Target, the addiction module toxin RelE from Bacilli: MHQIEWTEYSREDYDKLDGSQKVFVDKALNRIKLRGMGAGQPLHGALAQCNKLKNKKMGLRVIFREVKGKVEVIQVVVIGKRDNEAVYKIAENRIK

Starting design, an 87-residue minibinder: MTKEEAIEVLKGIILKAKKENNGSMDLSGQKELISALPKDLAVLSMETMFEVAKSLGTPQQAYRVVDQIEDIYEENGVKPKYRENDQ

The site on RelE includes a loop from Q41 to L47, a basic patch (K52, K54, K56, R61 and R82), and E85 beside a helix carrying Y88, K89 and E92. The binder faces it mainly with helix 4. All structures and effects on binding described here come from computation rather than experiment. Each trial edits the working design, the best so far.

## Trial 1

What does M46→T/D67→M do to the starting binder?

Prediction: The modelled interface deteriorates sharply, leaving no reliable pose. Binder M46 only grazes target H44, but D67 forms salt bridges with target K52, K54, R61 and R82. Neutral methionine cannot replace these, which is the likelier cause.

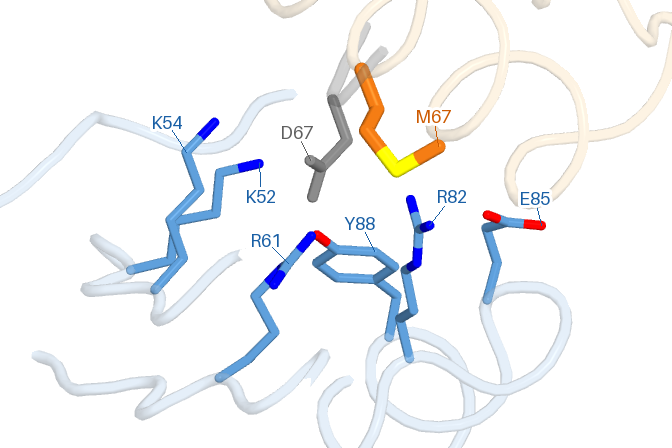
D67→M, with the old side chain gray, the new one orange, and target K52, K54, R61 and R82 blue. Each close-up shows one of several predicted models, with close polar atoms joined by dashes; a bond that most other predictions lack is treated as absent in the text.

## Trial 2

How does Y63→T/Y82→W fare?

Prediction: It is expected to hurt greatly, and the binder's placement becomes uncertain. Binder Y63 packs against target L47 and Y88 and hydrogen-bonds to E92 and the H44 and L47 backbone. Threonine probably lacks the reach, while tryptophan may disturb Y82's fit against target Q41 and P42.

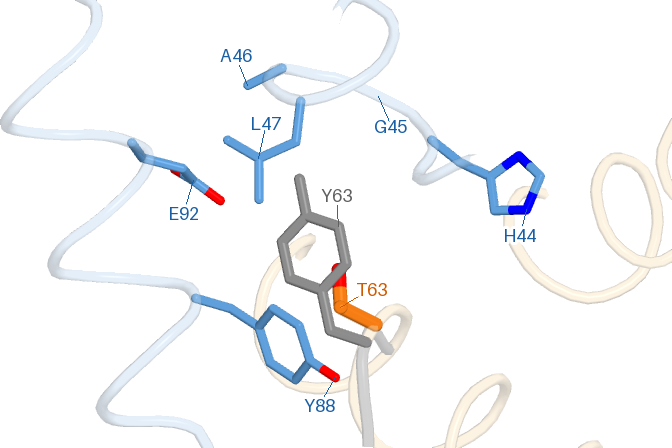
Y63→T beside target H44, L47, Y88 and E92.

## Trial 3

What follows from F50→E/D71→R?

Prediction: The pair is predicted to destabilize the complex severely, with no dependable pose. Binder F50 rests on target H44 and G45, and D71 pairs with target K54 and R82. Charging the first contact and reversing the second could both be costly.

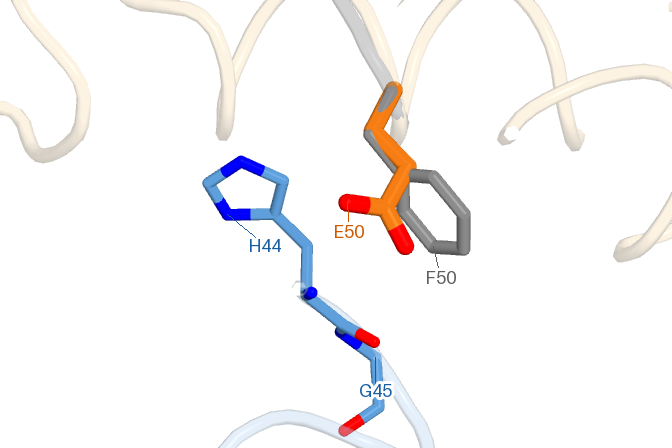
F50→E, laid onto the earlier pose, near target H44 and G45.

## Trial 4

What about Q60→V/R83→Y?

Prediction: The modelled interface improves, and both edits enter the working design. Valine gives up a hydrogen bond to target E92 but still packs against E85 and K89. In the binder's tail loop, Y83 lies against target P42 and H44, where arginine only brushed P42. The ring plausibly supplies better packing, though neither edit is tested alone.

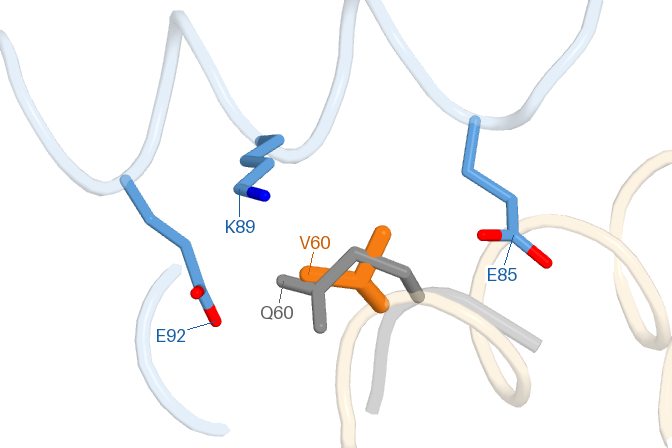
Q60→V with target E85, K89 and E92.

## Trial 5

Does V60→S/Y83→R make a difference?

Prediction: These edits are expected to hurt. Serine scarcely reaches target E85 and K89, and arginine gives up the ring's contact with target H44 and only grazes P42. Thinner packing at both places may explain it.

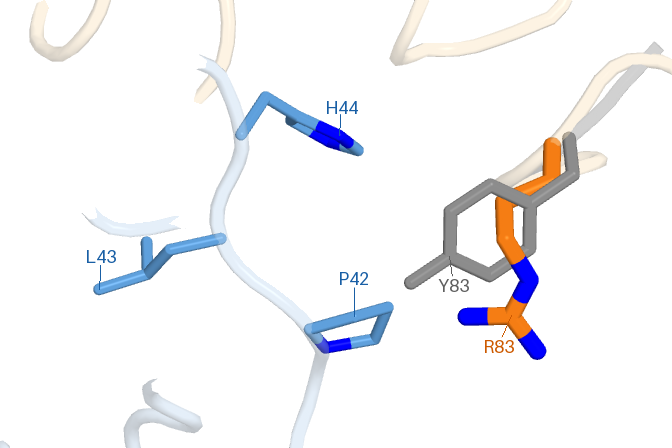
Y83→R near target P42, L43 and H44.

## Trial 6

What happens with V78→I/Y82→G/Y83→R?

Prediction: The modelled interface deteriorates. Binder loop position 78 makes no lasting contact either way. Glycine removes Y82's hydrogen bond to target Q41 and its packing against Q41 and P42, and Y83's packing goes too, suggesting that the tail's rings matter.

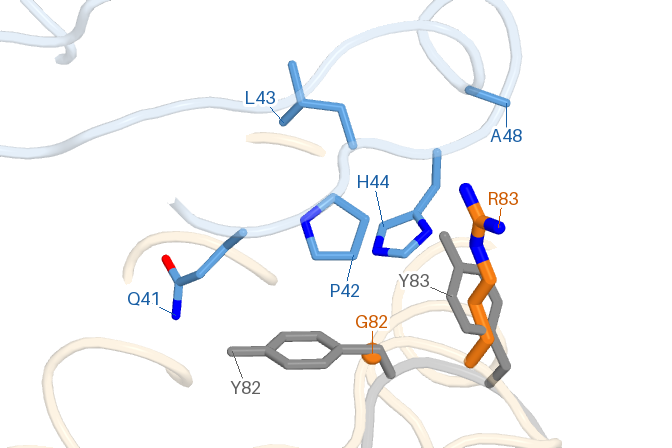
Y82→G/Y83→R beside target Q41, P42 and H44.

## Trial 7

How does the complex respond to Y63→M/D71→E?

Prediction: Strong destabilization is predicted, and no clear pose emerges. Methionine lacks the ring and hydroxyl with which binder Y63 links the target's loop and helix. Glutamate keeps D71's charge, but its length may fit target K54 and R61 less well.

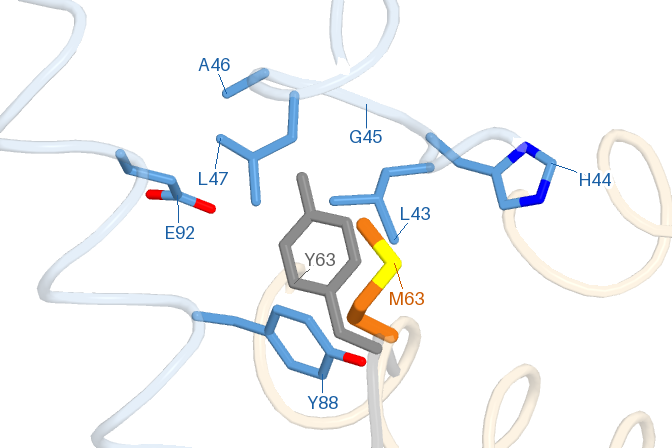
Y63→M among target H44, A46, L47, Y88 and E92.

## Trial 8

What is the effect of E32→D/E75→D/Y83→R?

Prediction: The combination is expected to hurt. Position 32, in binder helix 2, has no steady contact, and D75 keeps the salt bridge to target K56. Losing Y83's packing seems the likelier cause, although binder D67 also loses a backbone hydrogen bond with target K54.

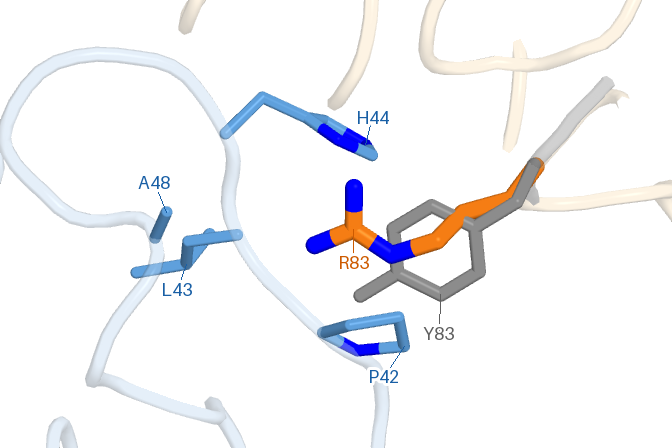
Y83→R with target P42, H44 and A48.

## Trial 9

Where does D67→E/E75→H lead?

Prediction: The modelled interface deteriorates. Binder E67 retains three salt bridges but loses target K54 and sits near the like-charged E85. H75 drops the bridge to target K56. Length may matter at 67, but the two effects cannot be separated.

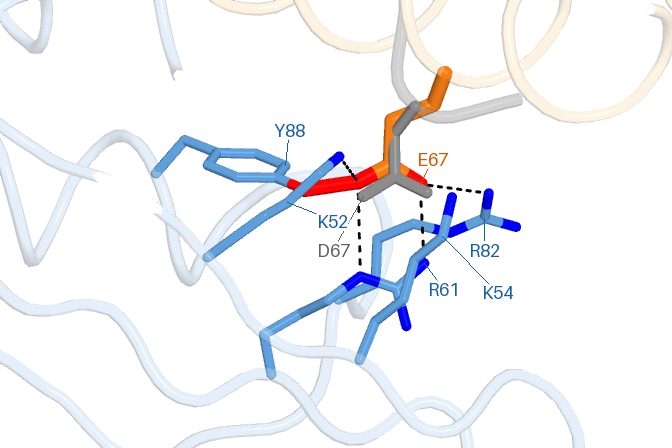
D67→E amid target K52, K54, R61, R82 and Y88.

## Trial 10

What comes of E47→L/V60→H/Y82→F?

Prediction: The set is predicted to destabilize the complex greatly, leaving its arrangement unresolved. Binder E47, in helix 3, only skims target H44. Histidine may crowd V60's place against target E85 and K89, and phenylalanine lacks Y82's hydroxyl, a likely partner for target Q41.

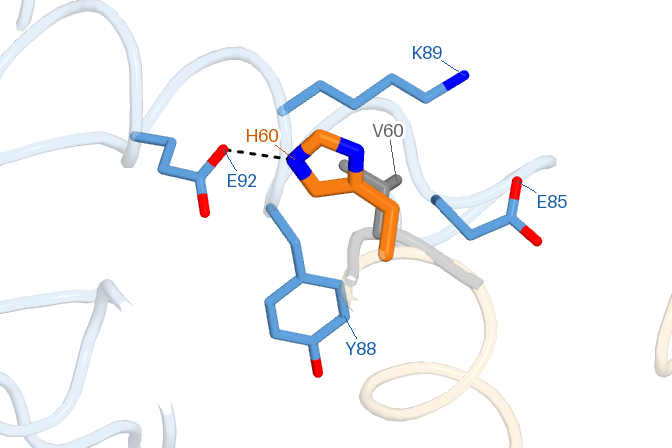
V60→H near target E85, Y88, K89 and E92.

## Trial 11

How does E70→R/E75→D turn out?

Prediction: It is expected to hurt badly, with no trustworthy pose. Binder E70 bridges target K52 and K54, which would probably repel arginine. Shortening E75 preserves the charge facing target K56 and looks milder.

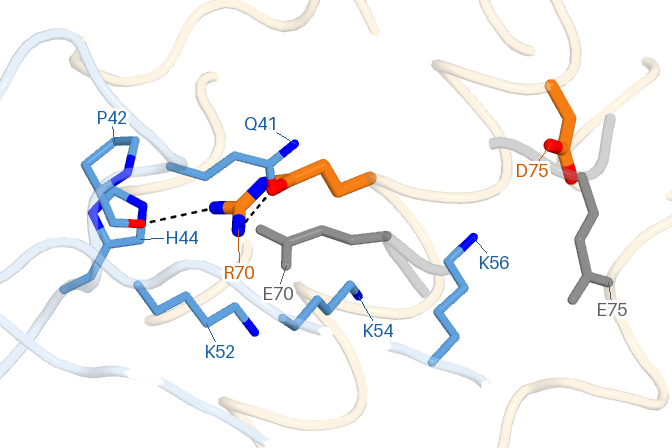
E70→R/E75→D with target K52, K54 and K56.

## Trial 12

What does Y63→I/D67→L bring?

Prediction: The modelled interface deteriorates drastically, and the binder cannot be placed with confidence. Neither hydrocarbon side chain can reproduce Y63's hydrogen bonds or D67's salt bridges, so polar target groups presumably go unpartnered.

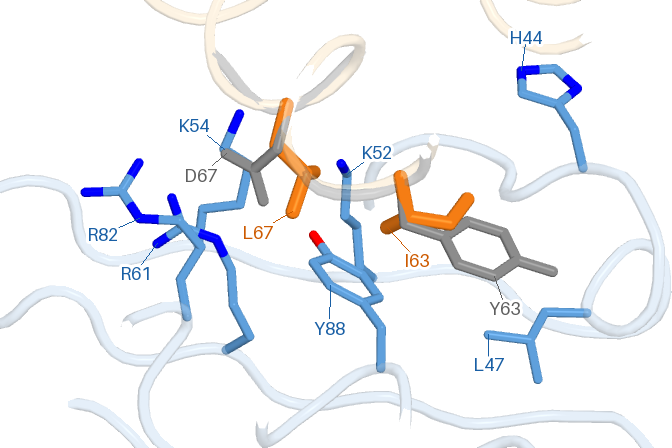
Y63→I/D67→L, laid onto the earlier pose, with target H44, L47, K52, R61 and Y88.

## Trial 13

And P59→E/R64→Q?

Prediction: The pair is predicted to stabilize the complex and is carried forward. Where proline barely met target E92, E59 hydrogen-bonds to the target's A46 backbone, despite E92's nearby negative charge. Q64 keeps the packing against target E85, while binder D67 loses its bridge to R82. The new bond, or less positive charge near the basic patch, may account for the gain.

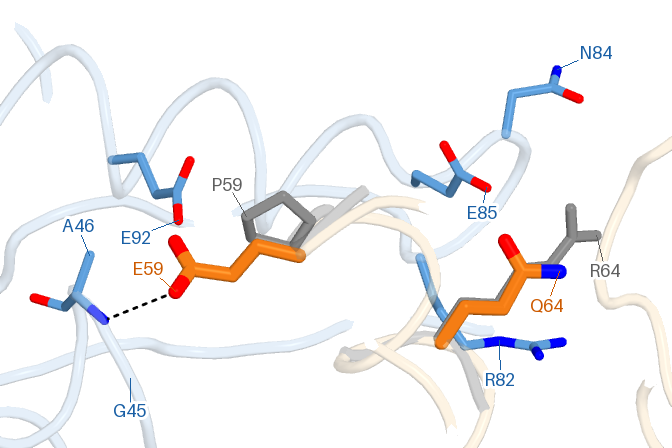
P59→E/R64→Q near target A46, R82, E85 and E92.

## Trial 14

What changes with P38→A/S45→P/E75→D?

Prediction: These edits are expected to help, and all join the working design. Binder positions 38, in helix 2, and 45, in a loop, make no steady target contact before or after. D75 still pairs with target K56, and binder D67 regains its bridge to R82. The edited residues' own contacts do not explain the gain.

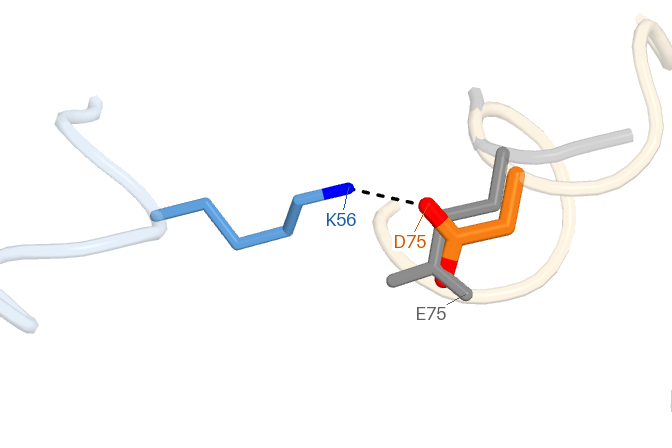
E75→D beside target K56.

## Trial 15

How does V60→H/D67→Y compare?

Prediction: Severe destabilization is predicted, without a credible pose. Tyrosine puts a bulky neutral ring where binder D67 meets four basic target residues, and histidine may fit poorly against target E85 and K89.

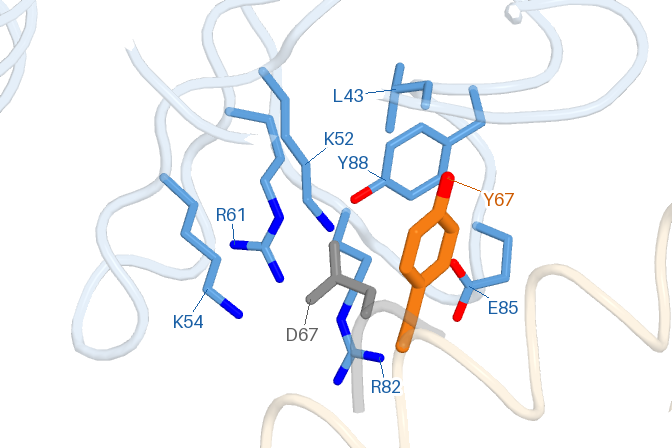
D67→Y among target K52, K54, R61, R82 and Y88.

## Trial 16

What results from V60→A/E70→W/E74→R?

Prediction: The modelled interface deteriorates greatly. Alanine loses contact with target K89, W70 trades salt bridges to target K52 and K54 for packing against Q41 and K54, and R74 abandons the bridge to target K56. Added bulk apparently cannot offset these losses.

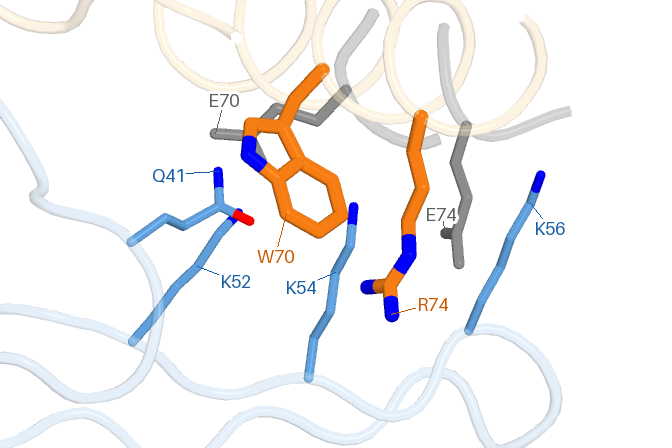
E70→W/E74→R with target Q41, K52, K54 and K56.

## Trial 17

What does E59→R/E74→H do?

Prediction: It is expected to hurt. R59 gains a salt bridge to target E92 but gives up the A46 backbone bond, and H74 loses the pairing with target K56. Binder Y63 also loses its bond to the target's H44 backbone. The new charge pair seems too little compensation.

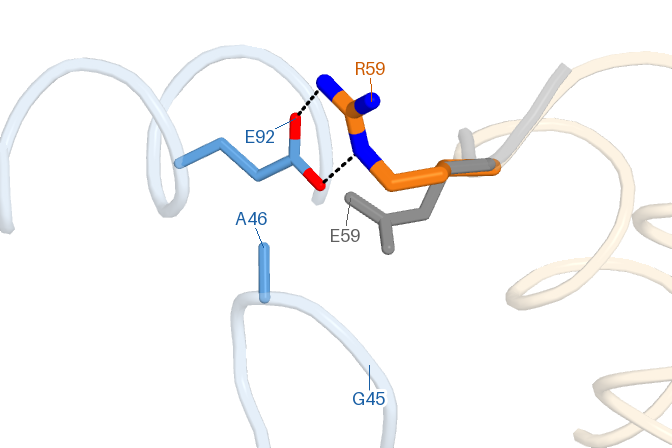
E59→R near target G45, A46 and E92.

## Trial 18

How does E47→H/Q64→D/D71→Q play out?

Prediction: The edits are predicted to destabilize the complex strongly. H47 gains packing against target H44. D64 swaps a bond to the target's R82 backbone for a salt bridge with that residue, but lies near acidic E85, and binder D67 loses its own R82 bridge. Q71 forfeits bridges to target K54 and R61. The disrupted charge network probably outweighs the gains.

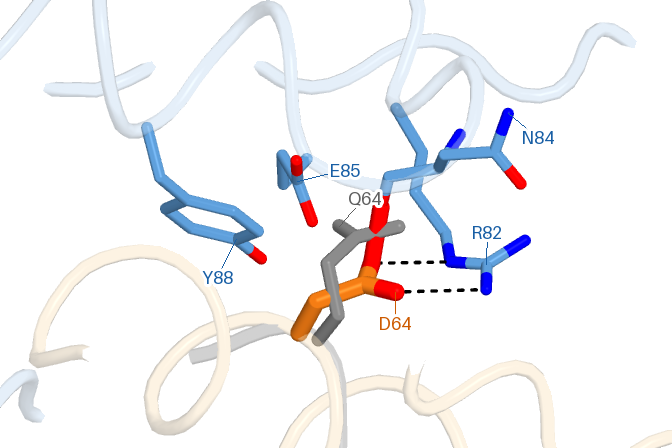
Q64→D beside target R82, N84, E85 and Y88.

## The resulting design

The best design comes from trial 14 and carries P38→A/S45→P/P59→E/Q60→V/R64→Q/E75→D/R83→Y. Its modelled interface is confidently placed and greatly improved over the start.

Final sequence: MTKEEAIEVLKGIILKAKKENNGSMDLSGQKELISALAKDLAVLPMETMFEVAKSLGTEVQAYQVVDQIEDIYEDNGVKPKYYENDQ

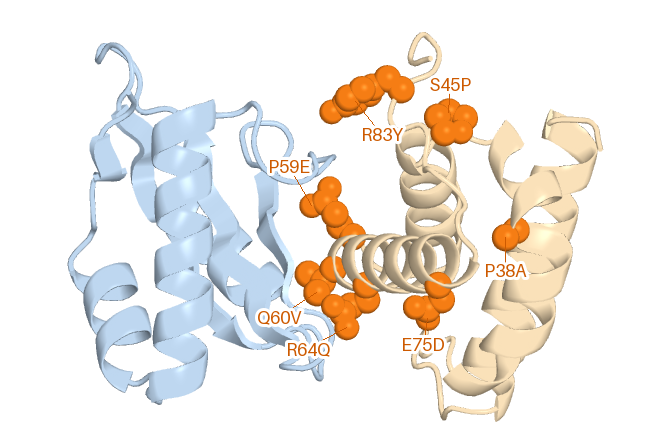
The final complex, with the target pale blue, the binder pale orange, and side chains that differ from the start as orange spheres.

What does this target want from a binder?

The predictions favor an acidic face on helix 4 against RelE's basic patch: aspartate at 67 in the centre, supported by E70 and D71, with E74 and D75 reaching target K56. They favor tyrosine at 63, whose ring and hydroxyl link the target's loop and helix. Nearby, compact V60 supplies packing, while E59 and Q64 hydrogen-bond to the target backbone. Aromatic F50, Y82 and Y83 cover the target loop from Q41 to G45.

Designs fare worse in the predictions when they neutralize or reverse those acids, lengthen D67, replace Y63, put histidine at 60 or strip the tail of its rings. Because every trial combines edits, these preferences for single positions remain inferences.